Target, ribosome-binding factor A from the FCB group: MNPRRTQQIANRIQMLVSEILQREISDPRLNTLVVNRVELARDGSFARVYVSSYQTDIDADDVQKVLKKASGFIRKNLAGKLDMRIVPALRFQWDNSVKEGEEILSAIRKLNAEES

Starting nanobody: QVQLVETGGGLVQAGGSLRLSCAASGRTSGIMMMAWFRQAPGTEREFVALISYFDYTVYADSVKGRFVISRDNDKNMAYLQMNSLKSEDTAIYYCGARKKGRGSLGISPSEYDYWGQGTQVTVSS

In silico complex, binder last:
């Protein structure tokens, strides 16, 4: 697997999903979401899409339910804009508390330091 | 293009109920927002309710708790259930639709690209 290719595709998915949410969907539970990052599986079979919202009164469970209903629509739009033979399945994940984010970033920094 | 046709208007006694339907035909794929507006003689077209493709709803304060908007995406239909009707609800009711997402949901008639011809609702005392 080519890690550079994987990261390039993940970055493109992040941009395209952000555009789809903003331009193709009028639902404020979805069109105000921020796509924080995308993790693409090495075989391209699925992409984990991390999202959050600036809106403090949004119920994350409700947003995830709506995203599940919309996932087919989003993937279909993505397929028309992505130049891959196999379009990855989208797995949306709510970007939870600062505590969870800090643990992920700490682990990533630790792994990168060990590899240098 | 998209054509919208409203049905279900009529004369009803105060306190009664009525259900409006809006049928969309033509190139209906991608209709993201559907809404109901109303206009009484001598007034501007007034927002009543909107619904997104994924069932997010907003209501005018004057109808909250009395009116319920819904939609059936497979049938390209929107519905407005009007309960506890008052004489002040007398108006021509218009169905509006738009295909593209925009920043705010917009309660202005200018936010909608397609309109029906309207259906009269008359509430008698």
């Amino acid at each position: 697997m080519n890690p550079r290719r994987t990261q390039q595709i993940a970055n493109r998915i992040q941009m395209l999903v952000s555009e789809i949410l903003q331009r193709e969907i009028s639902d404020p539970r979805l069109n105000t979401l921020v796509v924080n990052r995308v993790e693409l599986a090495r075989d391209g079979s699925f992409a984990r899409v991390y999202v959050s919202s600036y809106q403090t009164d949004i119920d994350a469970d409700d947003v995830q339910k709506v995203l599940k209903k919309a996932s087919g629509f989003i993937r279909k739009n993505l397929a028309g804009k992505l130049d891959m033979r196999i379009v990855p399945a989208l797995r949306f994940q709510w970007d939870n508390s600062v505590k969870e984010g800090e643990e992920i970033l700490s682990a990533i920094r630790k792994l990168n330091a060990e590899e240098s | 293009q998209v054509q919208l046709v409203e049905t279900g208007g009529g004369l009803v006694q105060a306190g009664g109920s009525l259900r409006l339907s809006c049928a969309a035909s033509g190139r209906t794929s991608g209709i993201m927002m559907m809404a109901w507006f109303r206009q009484a003689p001598g007034t501007e077209r007034e927002f009543v309710a909107l619904i997104s493709y994924f069932d997010y709803t907003v209501y005018a304060d004057s109808v909250k708790g009395r009116f319920v908007i819904s939609r059936d995406n497979d049938k390209n239909m929107a519905y407005l259930q009007m309960n506890s009707l008052k004489s002040e609800d007398t108006a021509i009711y218009y169905c509006g639709a738009r295909k593209k997402g925009r920043g705010s949901l917009g309660i202005s008639p200018s936010e909608y690209d397609y309109w029906g011809q309207g259906t009269q609702v008359t509430v008698s005392s």

The site comprised a target loop, E24 to N31, and neighbouring helical residues, including R23, V66, K69, A70 and F73. Both chains are numbered sequentially, without an antibody scheme. All structures and binding effects described here were predicted rather than measured. Each step applied swaps to the template, the best nanobody up to that point.

## Step 1: positions 54 and 101

The swaps were F to I at position 54 (CDR2) and G to R at position 101 (CDR3). The phenylalanine lay against target I25, L30 and A70, and the glycine's backbone hydrogen-bonded to that of target R23. The pair was expected to reduce affinity. No reliable binding arrangement emerged; isoleucine may have underfilled the hydrophobic patch, or arginine crowded the loop.

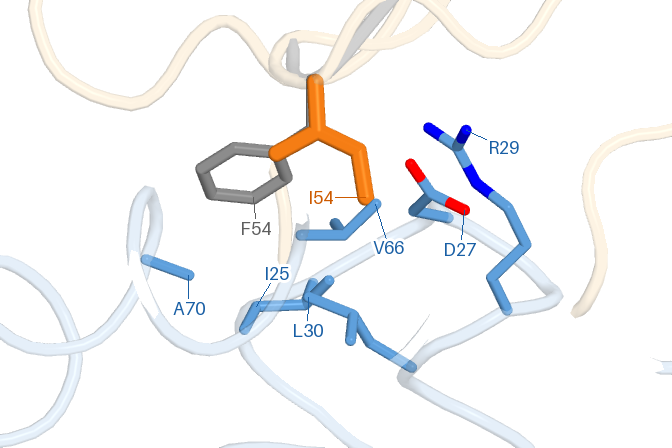
F to I at position 54, overlaid on the template's pose near target I25, L30 and A70, with the old side chain gray, the new orange and target residues blue. Each close-up shows one of several predicted models, with close polar atoms joined by dashes; only those that persist from model to model count as bonds in the text.

## Step 2: positions 98 and 103

In CDR3, R to H at position 98 accompanied G to L at position 103. The old residues grazed target S26 and N31, respectively. Affinity was expected to fall. The variant's placement was uncertain, and such faint contacts did not explain the loss.

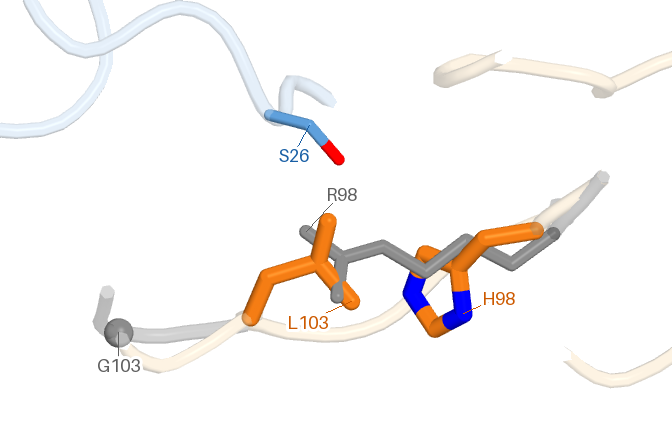
R to H at position 98 and G to L at position 103, overlaid on the template's pose, with target S26.

## Step 3: positions 54, 100 and 101

This step combined F to V at position 54, K to F at position 100 and G to P at position 101. The lysine had brushed target R23 and S26, while the other two held the contacts described in step 1. A large reduction in affinity was expected. The complex could not be modelled reliably. Valine offers less hydrophobic surface than phenylalanine, and proline lacks a backbone NH, so either could have loosened the fit.

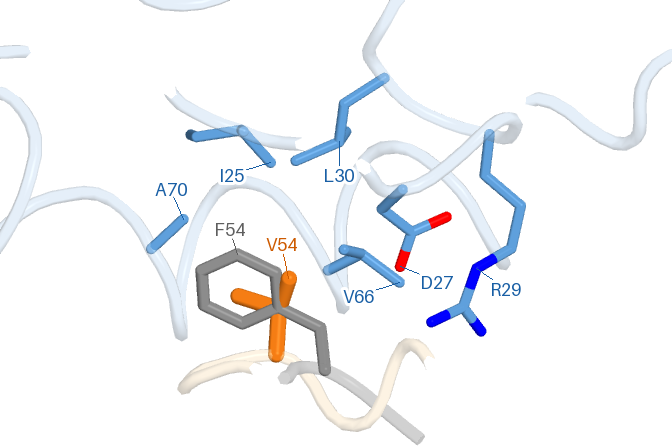
F to V at position 54, beside target I25, L30 and A70.

## Step 4: positions 32, 56 and 58

The swaps were M to W at position 32 (CDR1), with Y to R at position 56 and V to N at position 58 (CDR2). The methionine touched target I25 and F73, the tyrosine rested against target P28 and R29, and the valine had no lasting partner. These changes were expected to reduce affinity sharply. The orientation became uncertain, perhaps because tryptophan was too bulky or the new arginine repelled target R29.

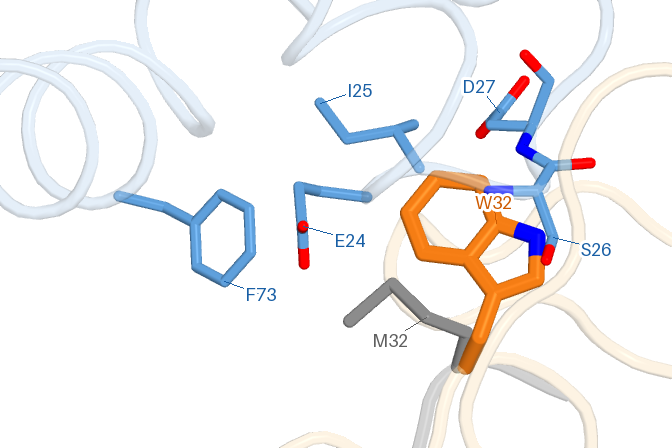
M to W at position 32, overlaid on the template's pose near target I25 and F73.

## Step 5: positions 31 and 98

I to A at position 31 (CDR1) was paired with R to Q at position 98. The isoleucine made no persistent contact, and the arginine skimmed target S26. The pair was expected to enhance affinity, and the variant became the template. Alanine now met target F73, which binder M32 relinquished, while glutamine still only skimmed target S26. The smaller side chain may have let CDR1 sit closer.

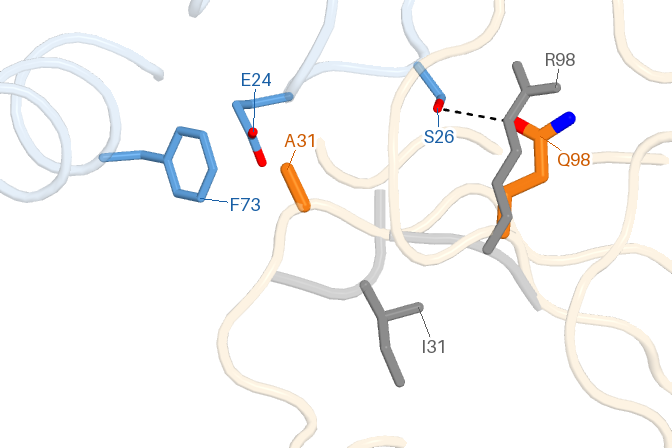
I to A at position 31 and R to Q at position 98, with the old binder overlaid on the new pose near target E24, S26 and F73.

## Step 6: positions 31, 54 and 55

Next came A to K at position 31, F to V at position 54 and D to W at position 55. The alanine touched target F73, and the phenylalanine covered target I25, L30, V66 and A70. The aspartate, initially salt-bridged to target K69, only grazed target R29 in this template. Affinity was expected to drop steeply. No dependable pose remained, plausibly because both hydrophobic contacts were disturbed.

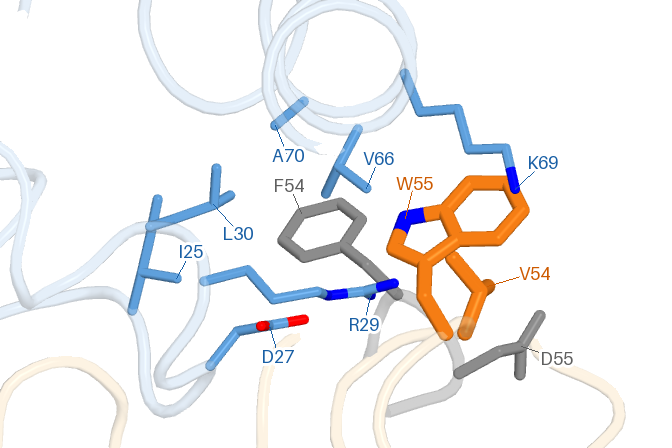
F to V at position 54 and D to W at position 55, overlaid on the template's pose near target I25, L30 and K69.

## Step 7: positions 30 and 56

G to E at position 30 and Y to H at position 56 replaced a glycine glancing off target F73 and the tyrosine against target P28 and R29. They were expected to reduce affinity greatly. The nanobody's placement was unresolved. Histidine's smaller ring may have covered the proline poorly, or glutamate may have lacked room.

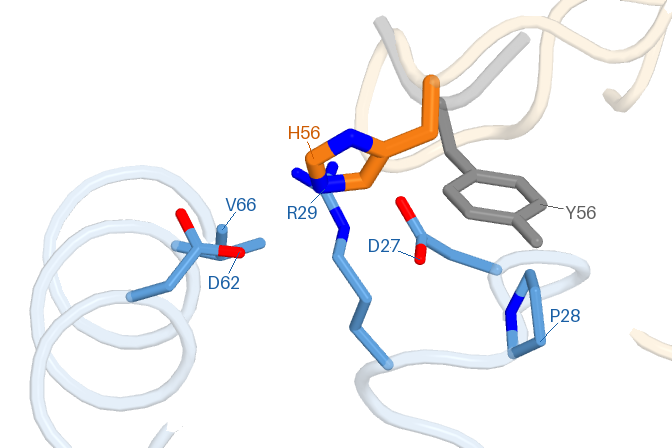
Y to H at position 56, overlaid on the template's pose near target P28 and R29.

## Step 8: positions 99 and 100

The swaps were K to V at position 99 and K to P at position 100. The first lysine had no steady partner; the second hydrogen-bonded through its backbone to target S26. Together they were expected to enhance affinity, and both were carried forward. Proline nestled against target E24, I25 and S26, with valine lightly touching S26. The ring probably added close packing and may have stiffened CDR3.

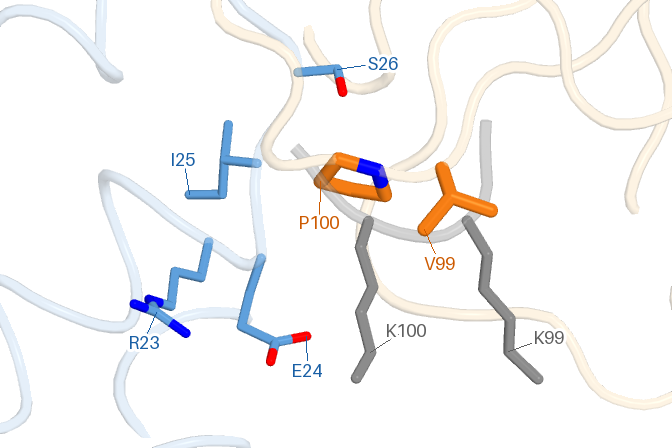
K to V at position 99 and K to P at position 100, beside target R23 to S26.

## Step 9: positions 55 and 56

D to Q at position 55 was combined with Y to H at position 56. Here the aspartate formed its salt bridge with target K69, and the tyrosine touched target P28 and R29. The expected result was much weaker affinity. Glutamine found no stable partner, histidine kept only target R29, and binder F54 lost its backbone hydrogen bond to that residue. CDR3 gained backbone hydrogen bonds, which apparently could not offset the CDR2 losses.

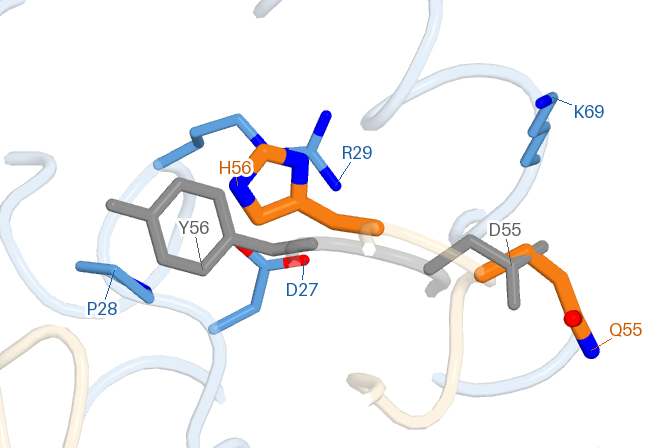
D to Q at position 55 and Y to H at position 56, with target P28, R29 and K69.

## Step 10: positions 99 and 100

V to D at position 99 and P to Y at position 100 altered the valine grazing target S26 and the proline against target E24 to S26. Affinity was expected to decline substantially. Aspartate still grazed target S26, but tyrosine retained only target E24, suggesting that the larger ring fitted this stretch poorly.

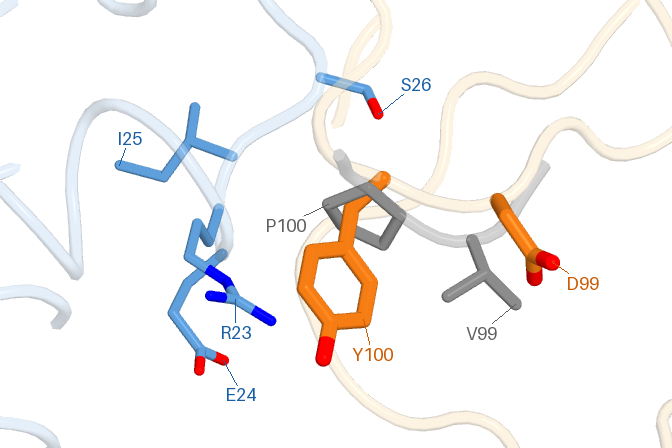
V to D at position 99 and P to Y at position 100, beside target R23 to S26.

## Step 11: positions 58, 102 and 105

This step made three swaps: V to K at position 58, R to G at position 102 and L to V at position 105. Only the leucine touched the target, faintly, at P28. The combination was expected to enhance affinity and became the template. Valine sat more firmly against target P28, although binder F54 left target V66. That closer fit may have helped, but the other two swaps, still without steady contacts, could also have contributed.

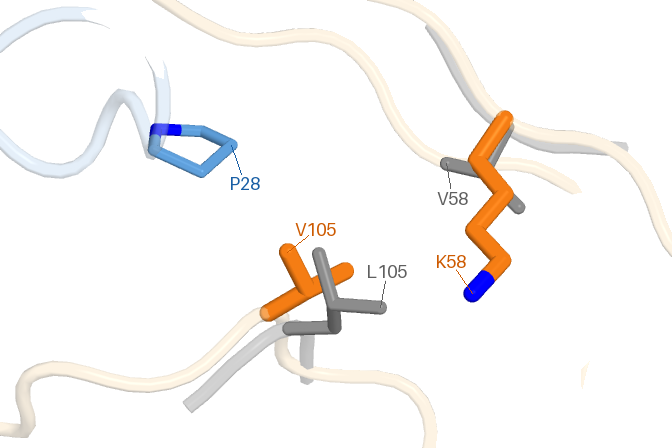
L to V at position 105 and V to K at position 58, with target P28.

## Step 12: positions 56 and 100

Y to D at position 56 and P to L at position 100 replaced the rings lying against target P28 and R29 and against target E24 to S26, respectively. This was expected to reduce affinity markedly. No trustworthy complex was obtained, probably because packing suffered at both ends of the target loop.

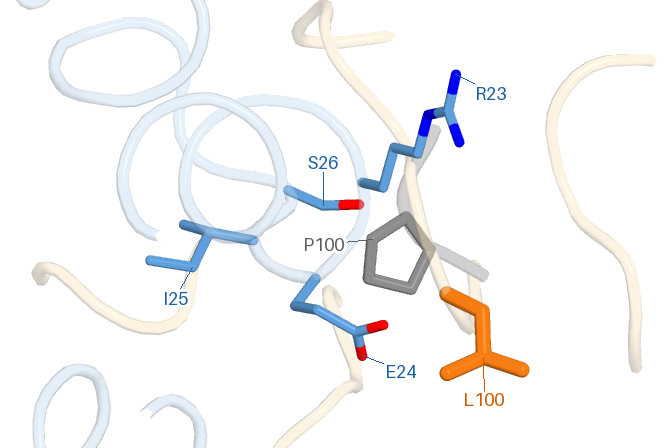
P to L at position 100, overlaid on the template's pose beside target R23 to S26.

## Step 13: positions 54, 55 and 105

The swaps were F to Y at position 54, D to N at position 55 and V to S at position 105. The old residues engaged the target's hydrophobic patch, K69 and P28, respectively. A large fall in affinity was expected. Tyrosine still occupied the patch but missed target F73, as did binder A31. Asparagine could not form the salt bridge, and serine lost target P28; any of these losses could have mattered.

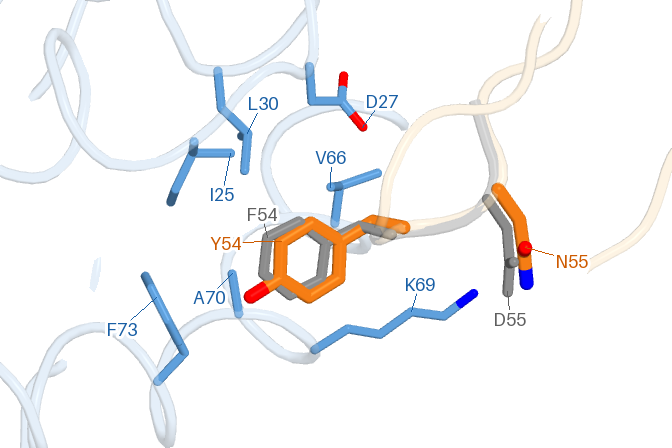
F to Y at position 54 and D to N at position 55, near target I25, L30, K69 and F73.

## Step 14: positions 31, 98 and 99

A to I at position 31, Q to R at position 98 and V to K at position 99 restored starting residues. By now the alanine touched target I25 and F73 and made backbone-to-backbone hydrogen bonds with target E24 and S26. The glutamine hydrogen-bonded to target S26, which the valine brushed. Affinity was expected to weaken greatly. Isoleucine and lysine made no lasting contact, arginine merely grazed target S26, and binder P100 lost target I25 and S26. The larger side chains probably held the loops apart.

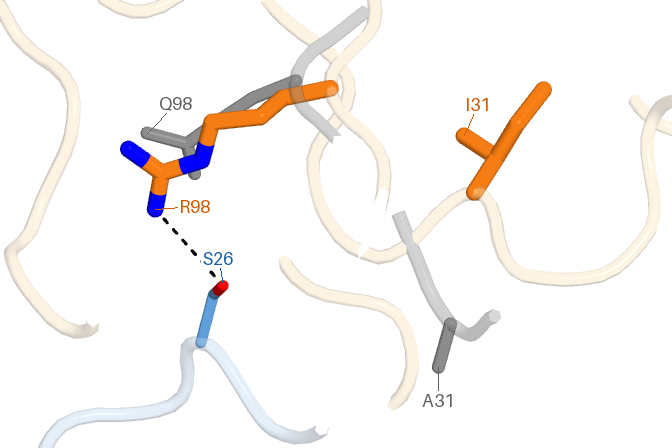
A to I at position 31 and Q to R at position 98, with the old binder overlaid on the new pose near target S26.

## Step 15: positions 56 and 103

Y to V at position 56 was paired with G to A at position 103. The tyrosine covered target P28 and R29, while the glycine skimmed target N31. The pair was expected to reduce affinity severely. The pose was uncertain; valine may have been too short to replace the ring.

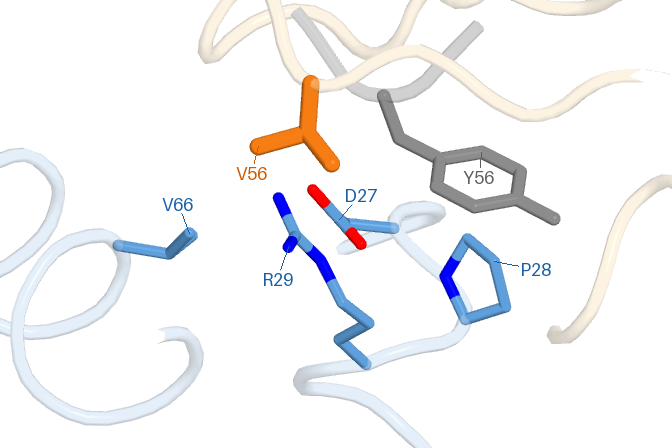
Y to V at position 56, near target P28 and R29.

## Step 16: positions 31 and 56

A to L at position 31 and Y to D at position 56 changed the alanine tucked against target E24 to S26 and F73, and the tyrosine over target P28 and R29. Much lower affinity was expected. No clear binding mode appeared. Leucine probably crowded the backbone pairing, and any attraction between aspartate and target R29 seemed insufficient to compensate.

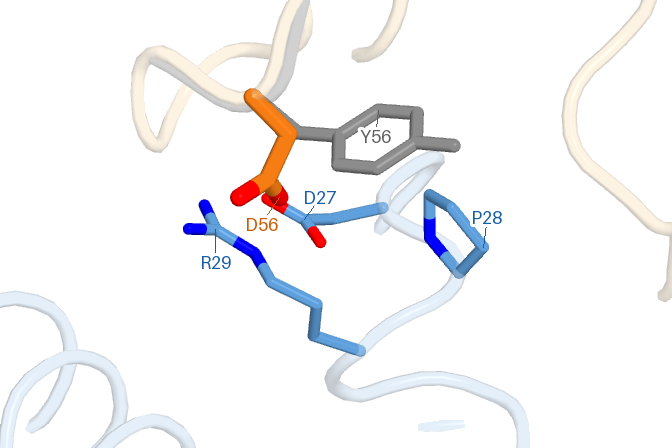
Y to D at position 56, overlaid on the template's pose near target D27, P28 and R29.

## Step 17: positions 30 and 31

The swaps were G to S at position 30 and A to S at position 31. The glycine grazed target E24 and F73, beside the alanine's backbone pairing. Affinity was expected to fall considerably. Binder S31 kept target F73 and hydrogen-bonded to the backbone of target E24, but the backbone pairing and target I25 contact disappeared, as did binder Q98's hydrogen bond. Even small polar additions seemed to disturb this tight fit.

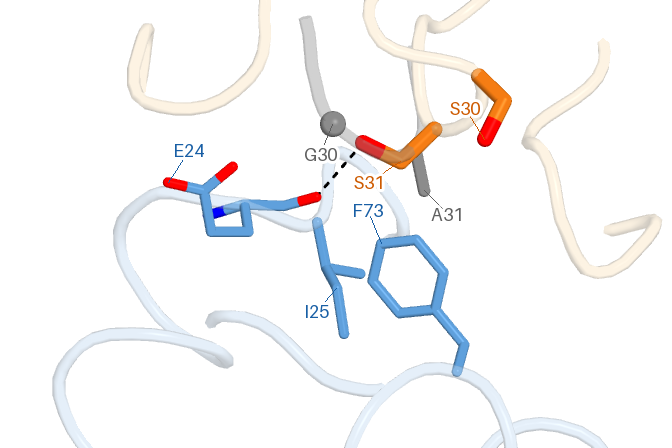
G to S at position 30 and A to S at position 31, near target E24, I25 and F73.

## Step 18: positions 30 and 55

G to T at position 30 and D to W at position 55 replaced the glycine near target E24 and F73 and the aspartate paired with target K69. They were expected to reduce affinity. Threonine brushed only target E24, and binder Q98 lost its hydrogen bond. Tryptophan lay against target K69, perhaps a partial substitute for the salt bridge.

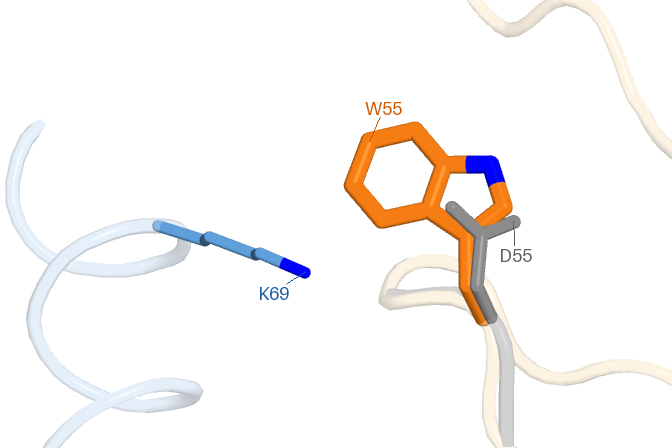
D to W at position 55, beside target K69.

The best design was the template from step 11, which also retained the swaps of steps 5 and 8. It had a confidently modelled interface and was expected to bind far more strongly than the starting nanobody.

Final nanobody: QVQLVETGGGLVQAGGSLRLSCAASGRTSGAMMMAWFRQAPGTEREFVALISYFDYTKYADSVKGRFVISRDNDKNMAYLQMNSLKSEDTAIYYCGAQVPGGGSVGISPSEYDYWGQGTQVTVSS

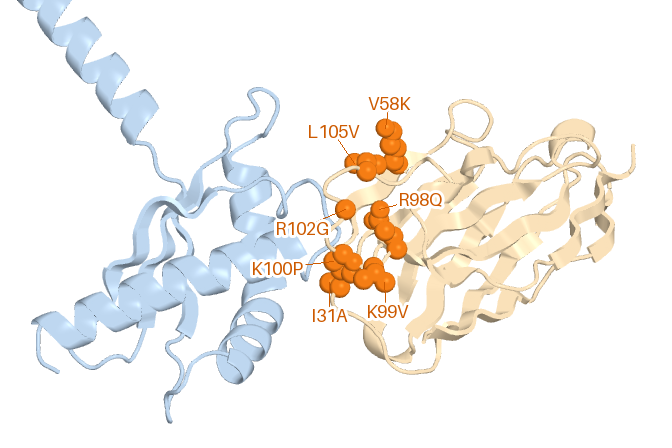
The final complex, with the target pale blue, the binder pale orange and side chains differing from the start as orange spheres.

The predictions favored compact residues along the target loop: binder A31, whose backbone paired with target E24 and S26; binder P100 against target E24 to S26; binder Q98 hydrogen-bonding to target S26; and binder V105 against target P28. In CDR2 they favored F54 on the target's hydrophobic patch (I25, L30, A70 and F73), a negative charge at position 55 for target K69, and Y56 over target P28 and R29. Binder M33 and S52, never varied, contacted target S26 and D27, respectively.

The predictions disfavored enlarging positions 30 and 31, shrinking the aromatics at 54 and 56, neutralizing position 55 and placing bulky side chains at 100. Because every step combined swaps, these preferences remained inferences from recurring patterns.